Interviewer: What is the target, and where does the binder sit?

Designer: It is a phage tail assembly chaperone from Delftia, possibly just one domain. A nanobody is modelled against a helix and neighbouring loops. Every structure and outcome here is computed, with nothing measured in a lab.

Interviewer: The target sequence is: MLSNSGAWTLNEAAAWATVRADRDRRIAACDWRVTRAQEEGRRLEPEWMAYRQALRDITDQPDPLTIVWPTPPA

The starting nanobody, numbered sequentially like the target, is: QWQLVESGGGLVQAGGSLRLSCTASGFTVSRYWTGWYRQTAGNEREWVAFITPKGDEVYADSVKGRFTISRDNAKNTVYLQMNSLKPEDTAVYYCAALSVTHGLKFHWGQGTPVTVSS

Here is the predicted structure of the unmutated complex.
């Protein structure tokens, strides 16, 4: 049970754990693009960097039950 | 409604410097990845540098160490300081803002030409 500032409950903590697991799966799904860029000697494209950063920042949103997920580039 | 207006382009000798500016209207630059692409005749547009909402800077390998991106939130403006310019930096430079939250969207300026003479 985590409480700092009084914002978190056990049910909220479980919801955030689900969000973090989904975020990690989404990041993993595009890891190959980072490896490919490295093998080709180039930087990852800014749209993919922005997408992955939005995923890493997903817990900056206030409510784990109403997460707005970023859309991966085509 | 959304506009990006670039300025600061011109002719400069190799080894010289230029500072590009990009002023936005209709949106707040600090909410988006905002930065620069460039394009030479007959080639695809290539990204140059971006600044993130949190202020992190990312650079293409070809410009790293020579170019610096920055942002002035009060002026809603992004800058590209270009030092140690080479003839291969010759291009039209485009300001861009991008968002990934509701589909991938790019917003582009009209471009400012930069010519680096040898």
């Amino acid at each position: 049970m985590l409480s700092n500032s009084g914002a978190w409950t056990l049910n909220e903590a479980a919801a955030w754990a689900t969000v973090r697991a989904d975020r990690d799966r989404r990041i993993a799904a595009c890891d190959w693009r980072v490896t490919r860029a490295q093998e080709e000697g180039r930087r990852l494209e800014p749209e993919w960097m922005a997408y992955r950063q939005a995923l890493r920042d997903i817990t900056d949103q206030p409510d784990p039950l109403t997460i707005v997920w970023p859309t991966p580039p085509a | 409604q959304w506009q990006l207006v670039e300025s600061g382009g011109g002719l400069v000798q190799a080894g010289g410097s230029l500072r590009l500016s990009c002023t936005a209207s209709g949106f707040t630059v600090s909410r988006y990845w905002t930065g620069w692409y460039r394009q030479t005749a007959g080639n695809e547009r290539e990204w140059v540098a971006f600044i993130t909402p949190k202020g992190d800077e990312v650079y293409a390998d070809s410009v790293k160490g020579r170019f610096t991106i920055s942002r002035d939130n009060a002026k809603n403006t992004v800058y590209l300081q270009m030092n140690s310019l080479k003839p291969e930096d010759t291009a039209v430079y485009y300001c861009a803002a991008l968002s990934v939250t509701h589909g991938l969207k790019f917003h582009w300026g009209q471009g400012t030409p930069v010519t680096v003479s040898s």

Each step is compared with the reference, the best design so far. Take V100K in CDR3, where valine touches target A50 and Y51 and shares a backbone hydrogen bond with T71. What happens to complex formation?

Designer: It is predicted to be strongly disfavoured. No reliable pose emerges, but a charge plausibly suits this nonpolar spot badly.

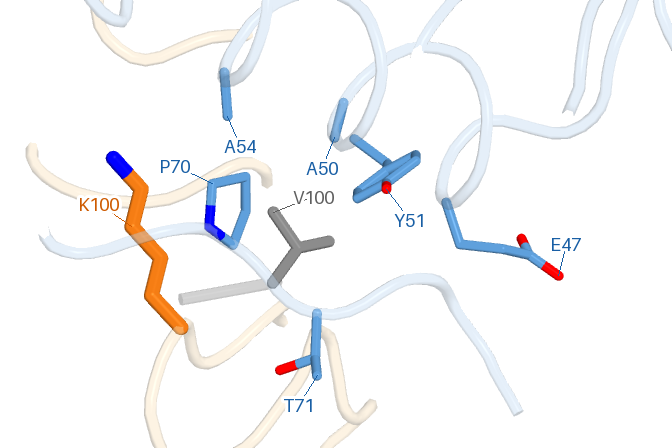
V100K near target A50, Y51 and T71, with the old side chain gray, the new one orange and target residues blue. These views use one predicted model apiece and draw its polar contacts as dashes; the text follows the consensus of the predictions, so the two can differ.

Interviewer: L98Y replaces a CDR3 leucine lying against target P46 and E47. How does it fare?

Designer: Worse, by prediction. Tyrosine touches target A50 and E47, hydrogen-bonding to the latter's backbone, but leaves P46. The ring may fit less comfortably than leucine.

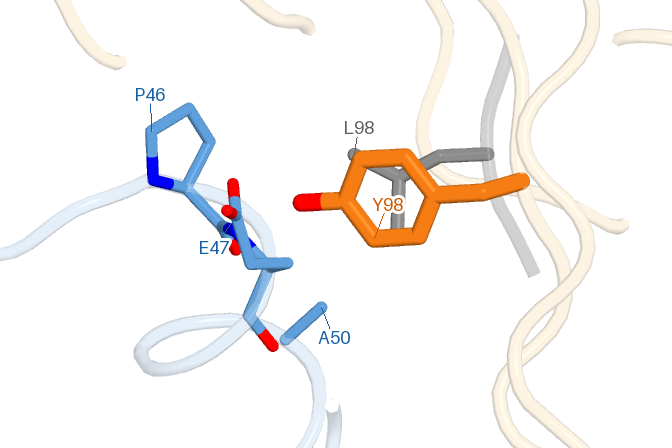
L98Y beside target P46, E47 and A50.

Interviewer: In CDR1, W33 covers target M49, A50 and Q53. In CDR3, G103's backbone bonds to target T71, and F106 meets target E47. Might W33Y+G103H+F106H bind better, or more poorly?

Designer: Far poorer binding is expected. The pose is uncertain, and no single swap can be blamed.

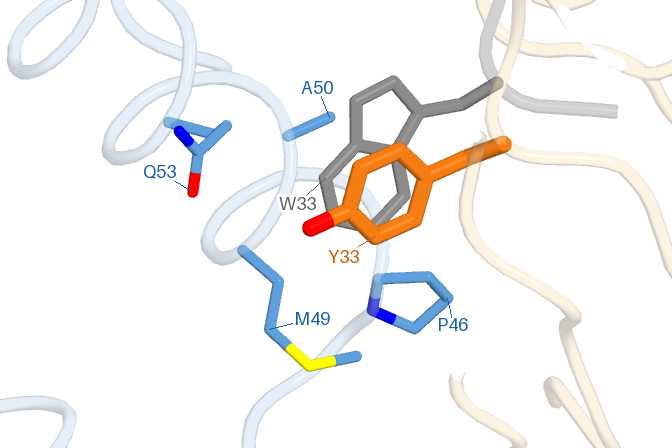
W33Y with target P46, M49, A50 and Q53.

Interviewer: L104F changes a CDR3 leucine touching target E47 and P73. Gain or loss?

Designer: A predicted gain, and it becomes the reference. Phenylalanine keeps both partners and adds target T71, while binder W33 picks up target P46. The broader ring probably covers the target's loop more fully.

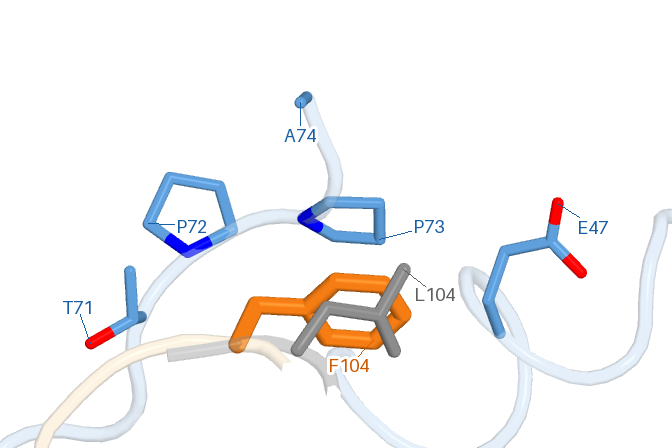
L104F with target E47, T71, P72 and P73.

Interviewer: T101 in CDR3 has no lasting target contact. How does T101F stack up against the reference?

Designer: Ahead in predicted binding, so it is carried forward with L104F. The ring reaches target A54, V68, W69 and P70, apparently burying a hydrophobic patch that threonine leaves unused. Binder W33 also gains contact with target Q53.

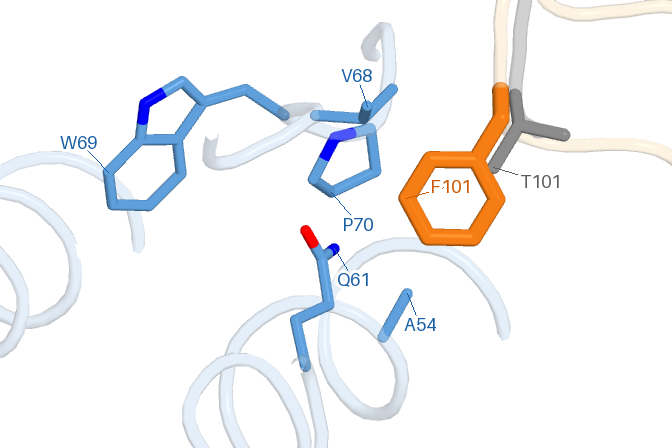
T101F with target A54, V68, W69 and P70.

Interviewer: In CDR2, E57 has no steady partner and V58 touches target M49, while CDR3's H102 grazes target V68 and T71. What does E57L+V58Y+H102Y do to complex formation?

Designer: It is predicted to leave it about unchanged, so the reference stays. Binder L57 finds no partner, Y58 keeps target M49, and Y102 settles against target V68. Two contacts go: binder W47 with target M49, and binder Y59's backbone bond to target R43. Gains and losses may cancel.

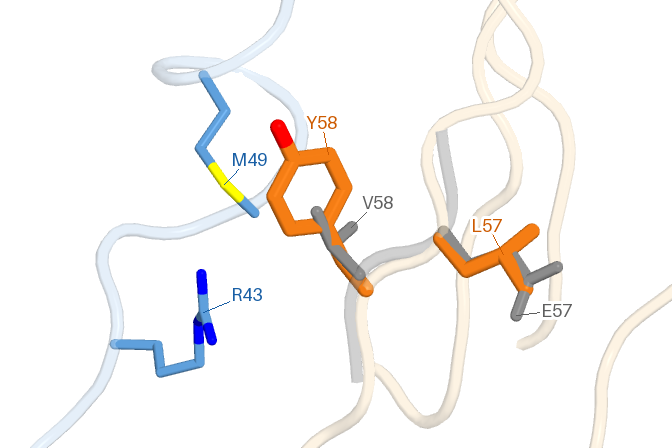
V58Y+E57L with target R43 and M49.

Interviewer: Binder V100 now rests on target A50 and P70, still bonded to T71. How does V100P fare?

Designer: About equally in the prediction, and it is not kept. Proline loses that packing but preserves the backbone bond. Its rigidity may compensate.

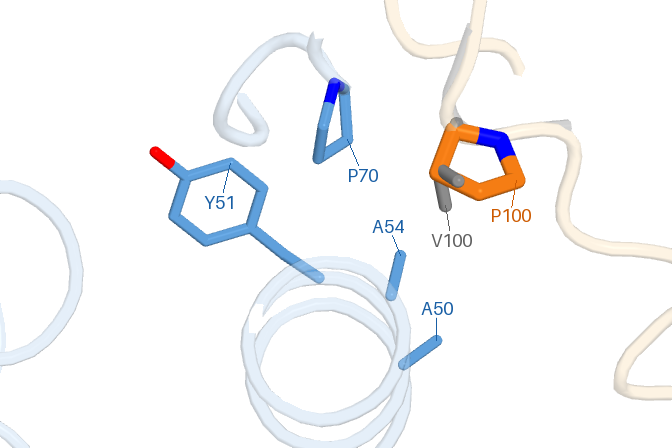
V100P among target A50, Y51, A54 and P70.

Interviewer: V58D replaces the CDR2 valine against target M49. Might binding be expected to change?

Designer: Yes, poorer binding is expected, although aspartate forms a salt bridge with target R43. The same binder W47 and Y59 contacts disappear as in the roughly neutral triple swap, so the likelier cost is trading nonpolar contact with target M49 for a charge.

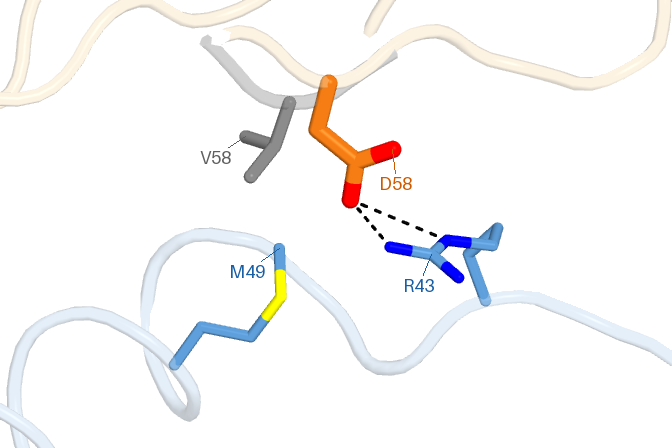
V58D beside target R43 and M49.

Interviewer: W33Q changes the CDR1 tryptophan over target M49, A50 and Q53. Is that a gain or a loss?

Designer: Seemingly a large loss in computed binding. Glutamine bonds to target P46's backbone and touches A50, but gives up M49 and Q53. Framework Y37 loses its hydrogen bond to target E47, and those binder W47 and Y59 contacts go too. A polar link probably cannot replace the broad ring.

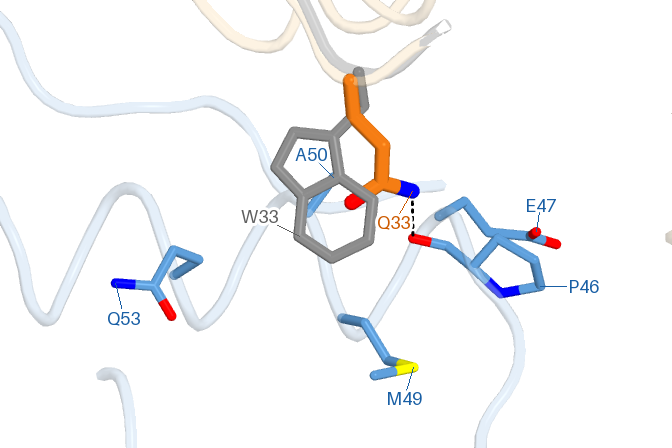
W33Q with target P46, M49, A50 and Q53.

Interviewer: F50 in CDR2 touches target P46, binder F101 fills the hydrophobic patch, and F106 meets target E47. Where does F50M+F101A+F106E stand against the reference?

Designer: Far behind, as modelled. Methionine keeps target P46, but alanine loses the patch, and glutamate puts a like charge near target E47. Binder Y37, V58 and F104 also shed contacts. Lost burial and repulsion are both plausible causes, and this step cannot separate them.

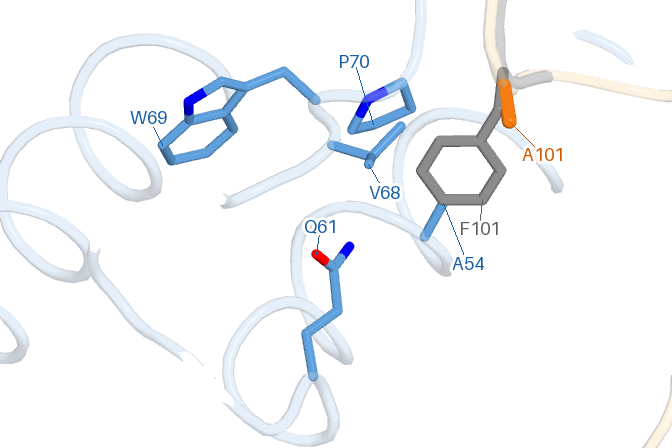
F101A with target A54, V68, W69 and P70.

Interviewer: W33L puts leucine where tryptophan spans target M49, A50 and Q53. What is the prediction for complex formation?

Designer: Strongly disfavoured. Leucine reaches only target P46 and A50, and binder W47 slips off target M49. Hydrophobicity alone seems insufficient here.

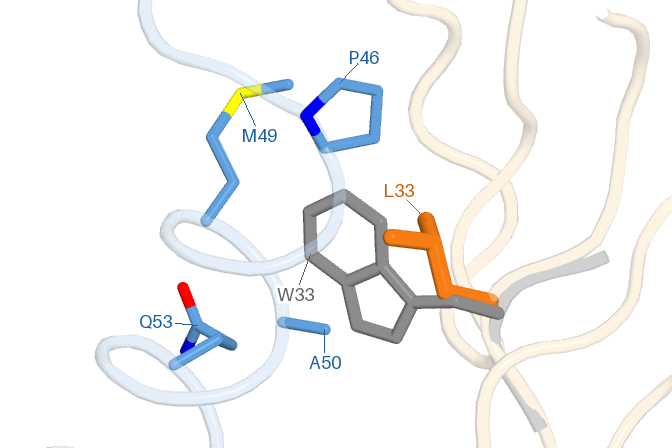
W33L with target P46, M49, A50 and Q53.

Interviewer: Within CDR3, S99 lacks a steady partner, H102 brushes target V68 and T71, and F106 meets target E47. How does S99Q+H102Y+F106I fare?

Designer: It is predicted to fare better, and all three swaps join the reference. Glutamine still has no steady contact, tyrosine lies against target V68, and isoleucine keeps target E47. The tyrosine's firmer contact may help, but H102Y also appears in the neutral triple, so the credit stays with the combination.

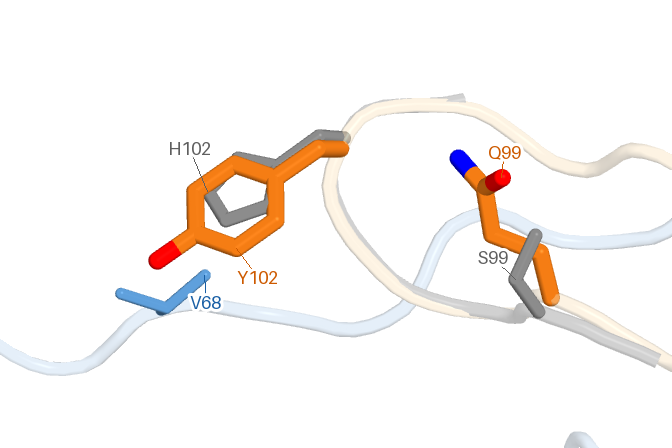
H102Y+S99Q with target V68.

Interviewer: Binder W33 now covers target P46, M49 and A50. Might W33V bind more poorly, or better?

Designer: Much poorer binding is expected. Valine retains target M49 and A50 but misses P46. Binder L98 gains target A50, while the same binder W47 and Y59 contacts drop away. Again, a smaller side chain seems unable to cover this helix face.

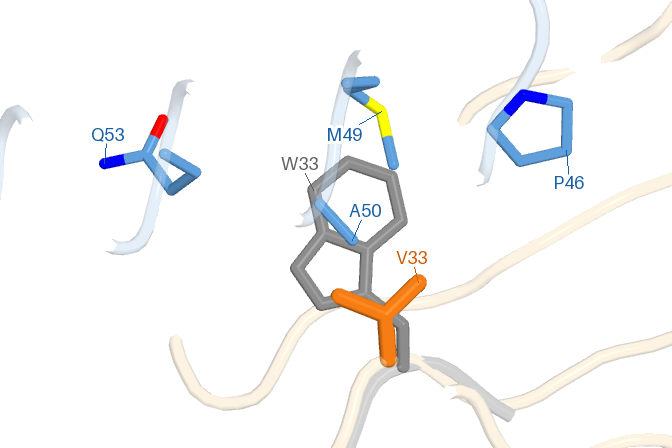
W33V with target P46, M49, A50 and Q53.

Interviewer: F50M alone replaces the CDR2 ring on target P46. A gain or a loss?

Designer: Seemingly neither: a predicted wash, and it is not adopted. Methionine holds the same contact, suggesting that nonpolar bulk suffices. That points to F101A, F106E or both in the earlier loss, though the reference differs.

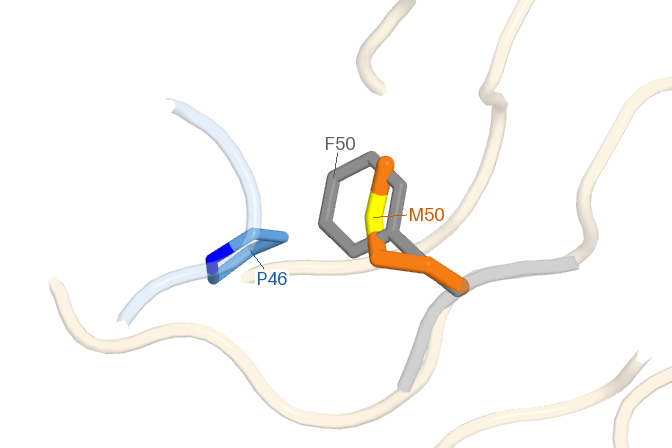
F50M beside target P46.

Interviewer: Binder W33 sits on target P46, M49 and A50, binder G103 bonds to target T71, and binder F104 touches target E47 and T71 through P73. How does W33R+G103A+F104W stack up?

Designer: Far behind in the prediction, with no dependable pose to inspect. Removing W33 could be enough, judging from the single swaps, but the other two may contribute.

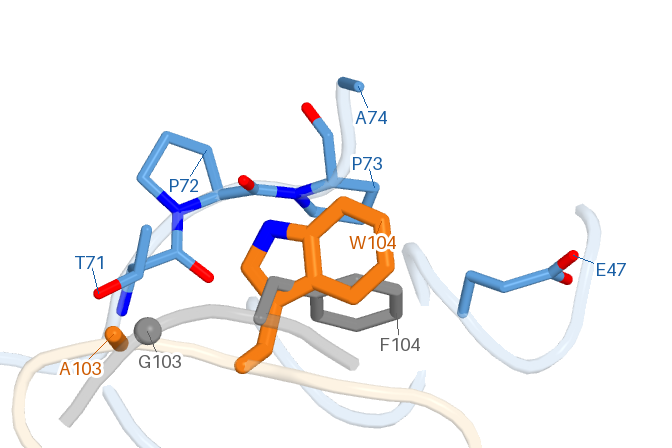
F104W+G103A laid onto the earlier design's pose, with target E47, T71, P72 and P73.

Interviewer: V58Y alone replaces the CDR2 valine touching target M49. What follows for complex formation?

Designer: It is predicted to be about unaffected, and the reference stands. Tyrosine keeps target M49, and binder Y37 gains packing against target E47. Binder W47 loses target M49 and binder Y59 its bond to target R43, so those links appear dispensable here.

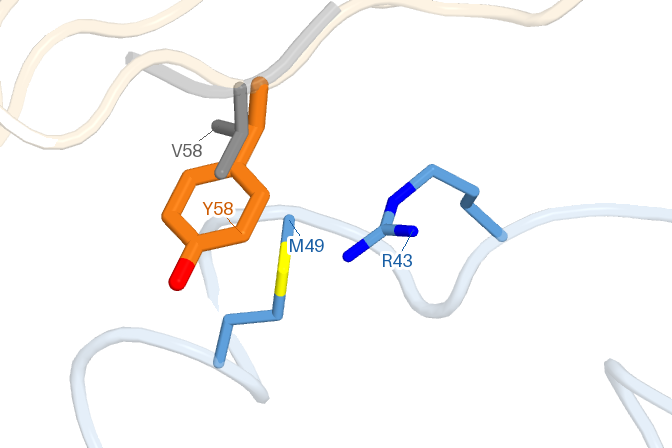
V58Y beside target R43 and M49.

Interviewer: Which design comes out best overall?

Designer: The one carrying S99Q+T101F+H102Y+L104F+F106I, all in CDR3. It is predicted to bind far better than the start, with a confidently modelled interface.

Its sequence is: QWQLVESGGGLVQAGGSLRLSCTASGFTVSRYWTGWYRQTAGNEREWVAFITPKGDEVYADSVKGRFTISRDNAKNTVYLQMNSLKPEDTAVYYCAALQVFYGFKIHWGQGTPVTVSS

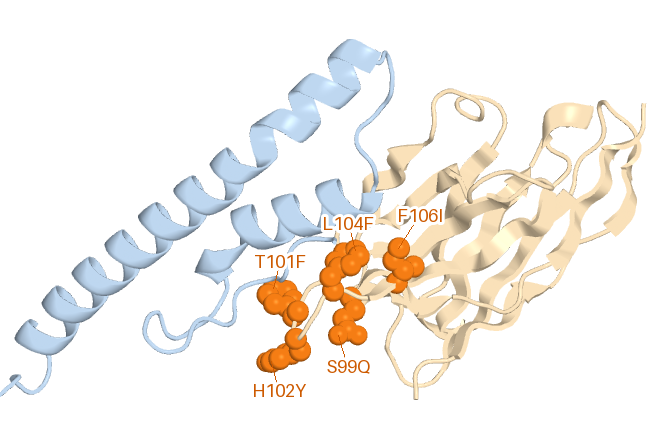
The final complex, target pale blue and binder pale orange, with side chains that differ from the start as orange spheres.

Interviewer: What does this target want from a binder?

Designer: The predictions favour broad nonpolar coverage. That means tryptophan at binder position 33 across the target helix, phenylalanine at 101 on target A54, V68, W69 and P70, and phenylalanine at 104 along target T71 through P73. Binder Q99, Y102 and I106 are favoured as a set, and the best design keeps backbone bonds from binder 100 and 103 to target T71.

There is some latitude in the binder: valine or proline at 100, phenylalanine or methionine at 50, and valine or tyrosine at 58. The predictions argue against shrinking W33, or placing lysine at 100, tyrosine at 98 or aspartate at 58, even where a swap offers a new hydrogen bond or salt bridge.